User: The target is nitrite reductase from Nitrospirales: MDCMIHEPLSPKEGYVFVGKLEDIAKGKGRVFKVDGKSVAVFRIDDRCFAINDICPHQGASLGKGRLKGFIVSCPWHHQQFDIRTGFGPDGGGYCVVNYDVVVDRGNVFVCLKKRDWLTGE

The starting binder is a nanobody: QVQLQESGGGLVQAGGSLRLSCAASGFTVSSYGMGWYRQAPGKEREFVAWIKRNGETIYADSVKGRFTISRDNAKNTVYLQMNSLKPEDTAVYYCARSGSDGGYGKPYWGQGTQVTVSS

Folding the sequences together gives this model.
């Protein structure tokens, strides 16, 4: 059993390592399991965008969906989401959680937690 | 309760500038992704600019280099500085905030502010 991969240090508080940028093909998404959540990470050039992997309709993996520009289509029902915001393309309908992501020296880090001092969220 | 109040829209000549403001209440602007969409008459609402919780910014290609999104945490306000305006920038501009964690949230929207760019 290989339980340990030596993880690179996070560049910012609250960010956790998910994988290498080189492991995500340009214009594609890849699914990572992080802290018990499935996270879809999409690569556009050298930038990354992260959303909850679970399509809200019936649970299909958005990281396996077709990405056209910034719009990913759910593989089962073609529901669409803007990977920059988590919204539908025109802002209507359902949305998915969008996570902050940073790439540092070829390593991809995601911040899964949101904090709001006024609401405690 | 979450509220978004846009201001700063108006009529401007091509090549001019405007700054839109989105004053937020009921939450801290730095705790959510926020940004701007716009809707021209007869068209679908479209993405313009976004600022992530960590301060990273994202722009639609059509506005990159001309528009700048920013936020002022002390005033709990997000701004859109629009320079080198073109007639095709004419639209109602909507401030938006990401939904909360915990499932199938809906985005929050302001009521919109009209921007009209004359040639």

Where does it sit?

Expert: Its framework, CDR2 and CDR3 surround target loop residues T85 and F87, while CDR2 also reaches target D100. Nanobody numbering here is sequential. All structures and outcomes are model predictions, so experiments might disagree.

User: Binder S100 in CDR3 grazes target V97 and E121. Does the S100->D variant hold on more tightly?

Expert: Seemingly not; its predicted grip stays similar. Aspartate only brushes target V97, and binder S31 and Y32 stop packing against target D116, apparently at little cost. The start remains the running best.

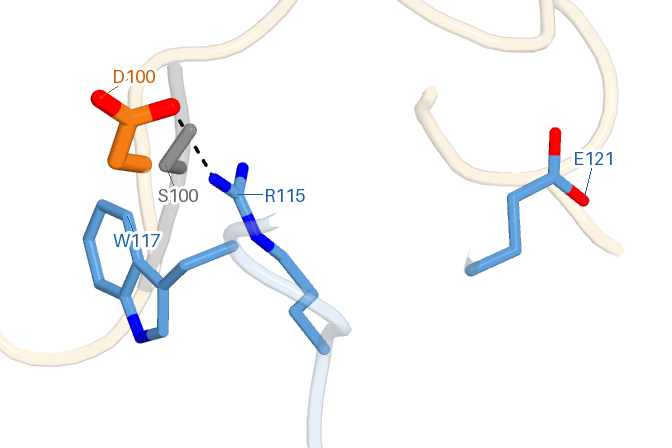
S100->D, old side chain gray and new orange, with target R115, W117 and E121 in blue. In every panel, a dashed line is a polar contact in that particular model; the description keeps to bonds found in a majority of the models.

User: Binder G105 skims target C95, as S100 does target V97. Is S100->R + G105->Y a poorer binder than the running best?

Expert: Yes, it is predicted to be poorer. No reliable pose emerges; either larger side chain might crowd CDR3.

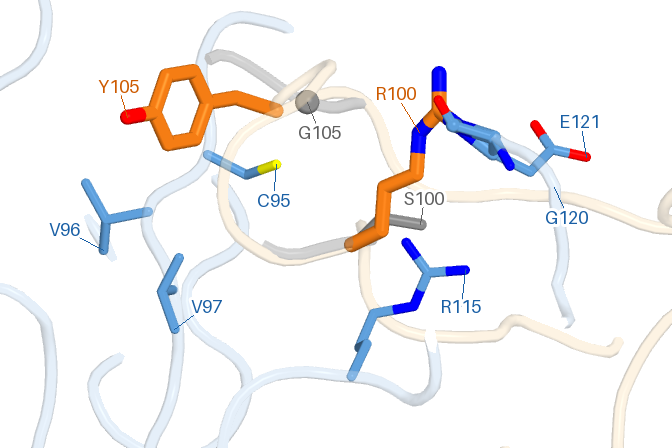
S100->R + G105->Y, with target C95, V97 and E121.

User: Binder S98 grazes target F87, and Y104 rests on target P56. I need something at least as good as the running best. Does S98->V + Y104->W clear that bar?

Expert: No, its predicted binding falls short. Its placement is uncertain, and neither mutation can be singled out.

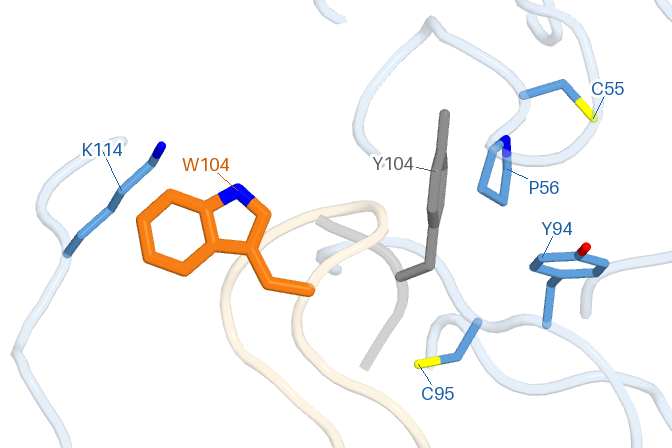
Y104->W, with target P56, Y94 and C95.

User: Binder W50 in CDR2 lies against target T85 and F87. Is W50->T an upgrade?

Expert: No, it's a predicted downgrade. There is no dependable pose, but threonine probably cannot cover the surface that tryptophan's broad ring does.

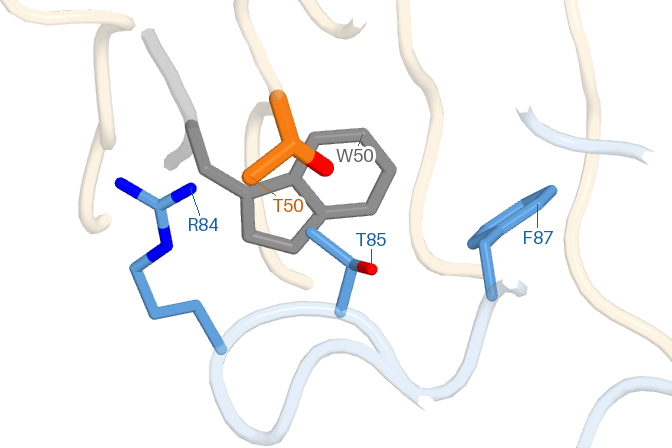
W50->T, with target R84, T85 and F87.

User: Binder S31 in CDR1 touches target D116. Predict the consequence of S31->R.

Expert: Probably weaker engagement. Arginine could in principle pair with that aspartate, but the model settles on no arrangement, leaving the loss unexplained.

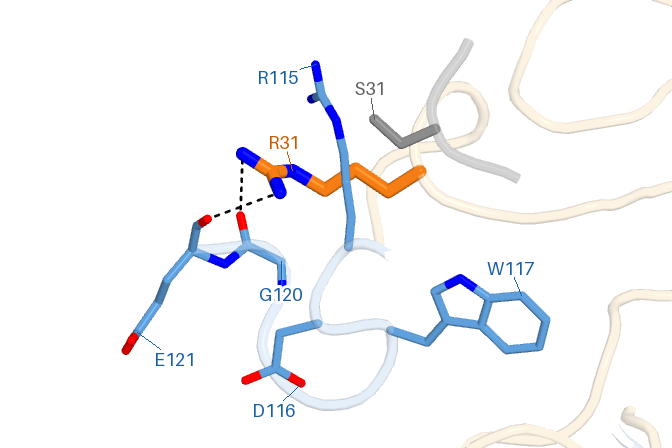
S31->R, with target D116, W117 and E121.

User: Characterise the effect of S98->D, at the CDR3 serine that grazes target F87.

Expert: Favourable: predicted binding improves greatly, making this the running best. Aspartate still hardly meets target F87. Binder R45 gains a hydrogen bond to the target D90 backbone and binder S100 settles against target V97, while packing by binder S31 and Y32 on target D116, and binder Y37 on target T85, disappears. The benefit may be indirect, through how CDR3 sits.

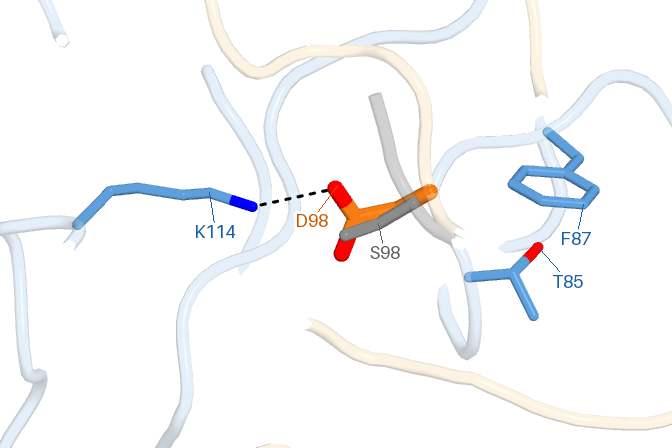
S98->D, with target T85, F87 and K114.

User: With binder D98 only brushing target F87, does D98->Y hold on more tightly?

Expert: Seemingly not; its predicted grip loosens sharply, with no trustworthy pose. The ring may be too bulky here, and the negative charge is gone.

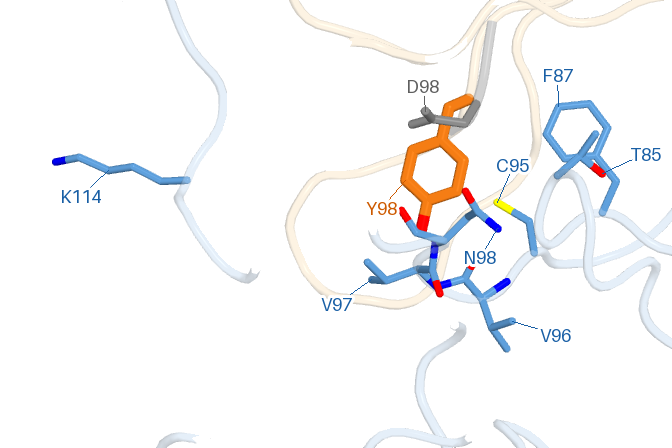
D98->Y, with target T85, F87 and N98.

User: Binder S100 now contacts target V97, and binder P107 sits against target F87 and C95. Is S100->P + P107->L a poorer binder?

Expert: Yes, far poorer in the prediction, and without a reliable pose. Adding one proline and removing another could reshape CDR3, but this pair cannot separate their effects.

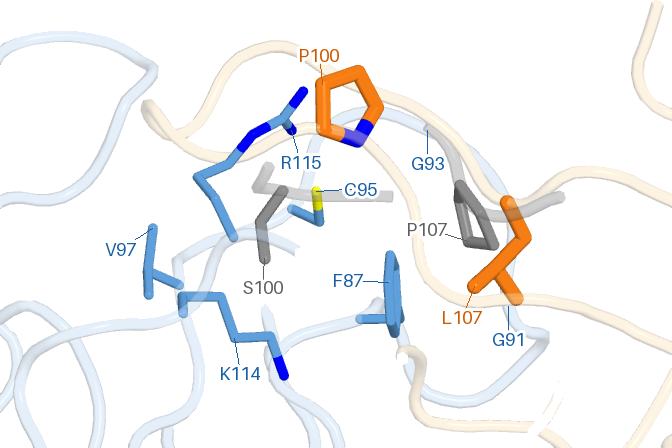
S100->P + P107->L, with target F87, C95 and V97.

User: Binder G99 scarcely reaches target C95. Does G99->V at least match the running best?

Expert: Yes, it surpasses it in predicted binding and is carried forward. Valine nestles against target C95 and V97, plausibly filling a hydrophobic gap and steadying the loop. Binder D101 gains a salt bridge to target K37, and the binder G103 backbone hydrogen-bonds to target N52 and the target V97 backbone. Packing of binder I58 on target F49 and binder S100 on target V97 is lost.

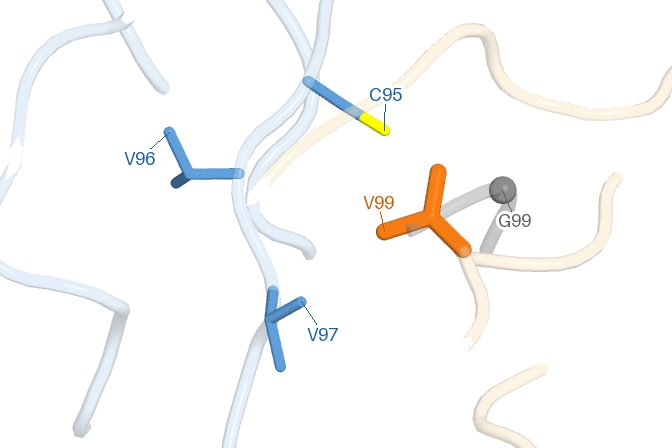
G99->V, with target C95, V96 and V97.

User: That leaves binder S100 skimming target V97 and K113. Is S100->P alone an upgrade?

Expert: No, it's a predicted sideways move, so serine stays. Proline just brushes target V97. This tolerance casts suspicion on P107->L in the earlier pair, although the loop has since changed.

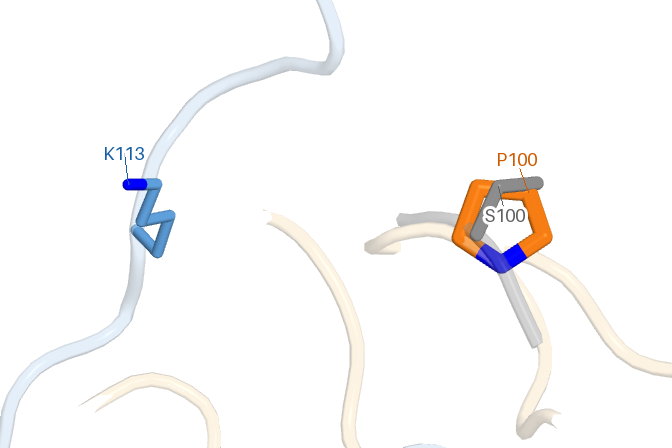
S100->P, with target K113.

User: Binder N54 in CDR2 hydrogen-bonds to target Y15 and, through its backbone, target D100. What do you expect from N54->R?

Expert: Weaker engagement is predicted. Arginine keeps the target D100 contacts, lies along target Y15 and C111 and bonds to the target E13 backbone. However, the hydrogen bond to target Y15 goes, and binder K64 nears the likewise positive target R47, which may outweigh those gains.

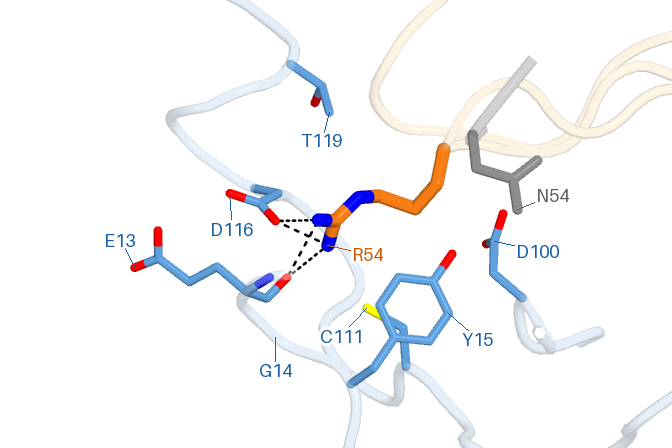
N54->R, with target E13, Y15, D100 and C111.

User: Binder D98 now lightly touches target T85, F87 and N98. Characterise the effect of D98->R.

Expert: Unfavourable: modelled binding suffers badly, and no clear pose emerges. Since aspartate also beats serine and tyrosine, this position seems to prefer a short, acidic side chain.

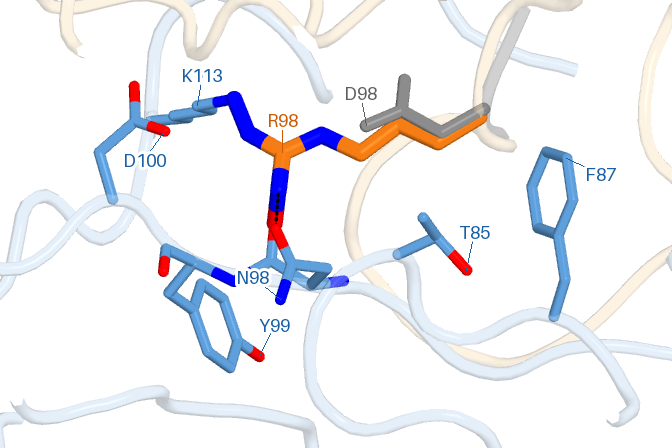
D98->R, with target T85, F87, N98 and K113.

User: Binder I58 in CDR2 leans on target R84, and binder K106 in CDR3 on target Y94. Does I58->L + K106->Y hold on more tightly?

Expert: Seemingly yes, by prediction, and it becomes the running best. Both contacts persist, while leucine adds target F49 and tyrosine adds target G93. Leucine's different branching and tyrosine's flat ring could each improve the fit; neither can take sole credit.

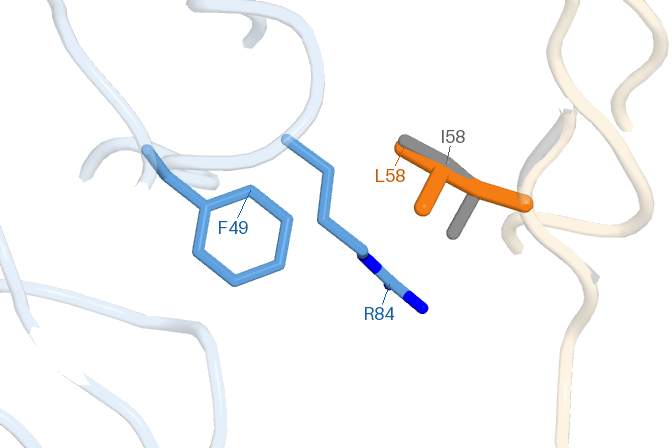
I58->L, with target F49 and R84.

User: Binder R53 salt-bridges target D100, touches target K113 and bonds to the target C111 backbone. Binder Y104 contacts target P56, Y94 and V96. Is R53->Y + Y104->W a poorer binder?

Expert: Yes, it is computed to be poorer. Tryptophan keeps the same partners, while binder Y53 lies against target D100, K114 and R115 without the salt bridge or hydrogen bond. That loss is a plausible cause, though Y104->W may contribute.

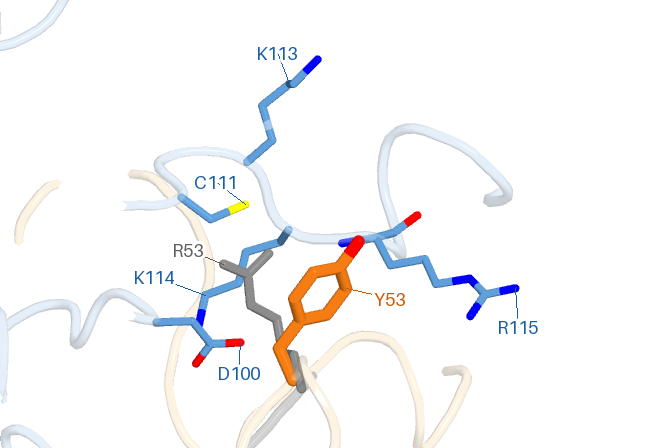
R53->Y, with target D100, C111, K114 and R115.

User: Binder P107 still rests on target F87 and C95. Is P107->M at least as good as the running best?

Expert: No, predicted binding falls far short. Methionine keeps target F87 but trades target C95 for G91. Binder Y104 loses target V96, binder Y106 loses target G93, and binder N54 loses its bond to target Y15. Proline's rigid ring probably holds CDR3 in shape, which would also fit the leucine result.

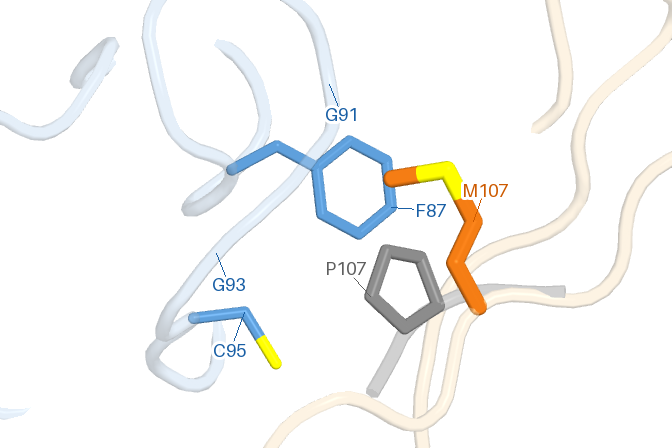
P107->M, with target F87, G91, G93 and C95.

User: Binder Y106 covers target G93 and Y94. Is Y106->W an upgrade?

Expert: No, the model makes it a sideways move, so tyrosine stays. Tryptophan covers the same residues, and binder Y37 picks up target G91. Either aromatic ring seems sufficient.

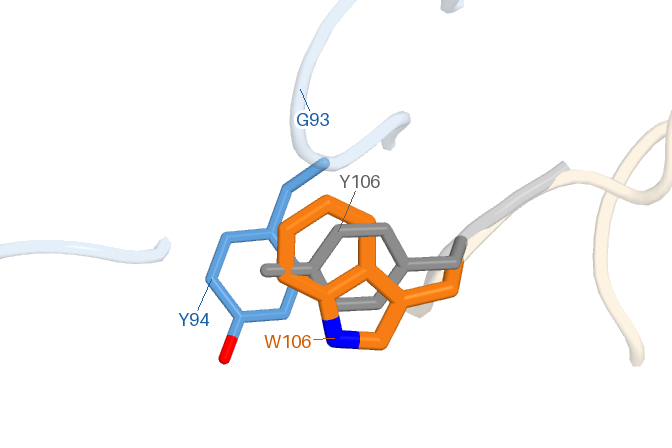
Y106->W, with target G93 and Y94.

User: Binder W50 spans target T85 and F87, while the binder G103 backbone bonds to target N52 and V97. Predict the consequence of W50->L + G103->Y.

Expert: Much weaker engagement is expected. Leucine loses target F87. Tyrosine meets target N52 and I54 and keeps the bond to target V97, but loses the one to N52. Hydrogen bonds from binder Y37 to target T85 and binder N54 to target D100 also vanish. Shrinking binder W50 probably hurts, as with threonine, but G103->Y may share the blame.

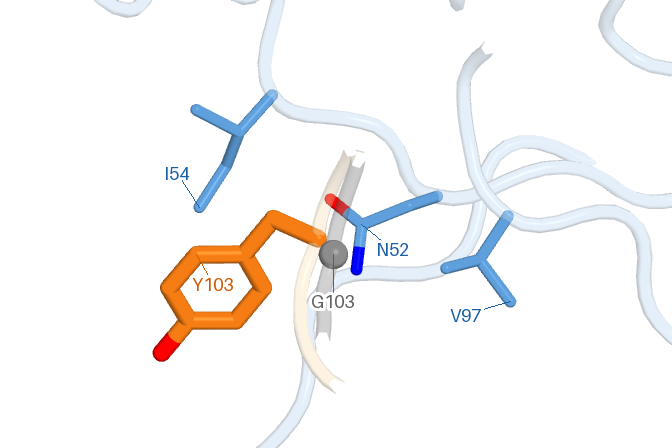
G103->Y, with target N52, I54 and V97.

User: Which design comes out best overall?

Expert: The one carrying I58->L + S98->D + G99->V + K106->Y, with a confidently modelled interface and far better predicted binding than the start: QVQLQESGGGLVQAGGSLRLSCAASGFTVSSYGMGWYRQAPGKEREFVAWIKRNGETLYADSVKGRFTISRDNAKNTVYLQMNSLKPEDTAVYYCARDVSDGGYGYPYWGQGTQVTVSS

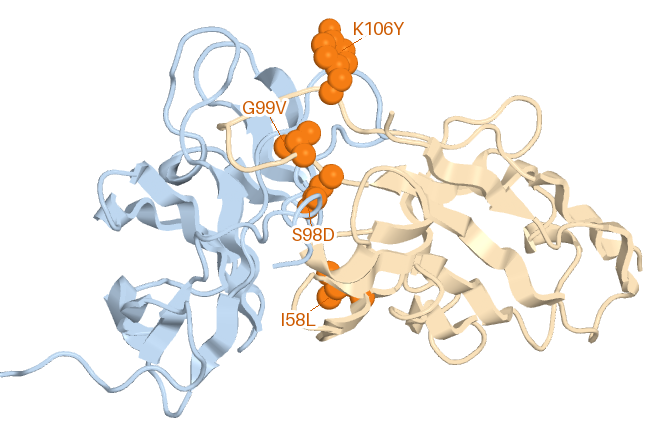
The whole complex, target pale blue and binder pale orange, with side chains changed from the start as orange spheres.

User: What does this target want from a binder?

Expert: The predictions favour enclosing target F87 with aromatic binder residues Y37, W50 and W109, plus compact A96 and P107. In CDR3 they favour a short acid at 98, a small hydrophobe at 99 against target C95 and V97, and backbone hydrogen bonds from binder G103 and G105 to that same stretch. Leucine at binder 58 and an aromatic at 106 are favoured as a pair. Binder R53 and N54 supply polar partners for target D100 and Y15.

Binder position 100 tolerates aspartate or proline without gain. The predictions argue against shrinking binder W50, replacing P107, putting bulky residues at 98, or introducing arginine at 31 or 54.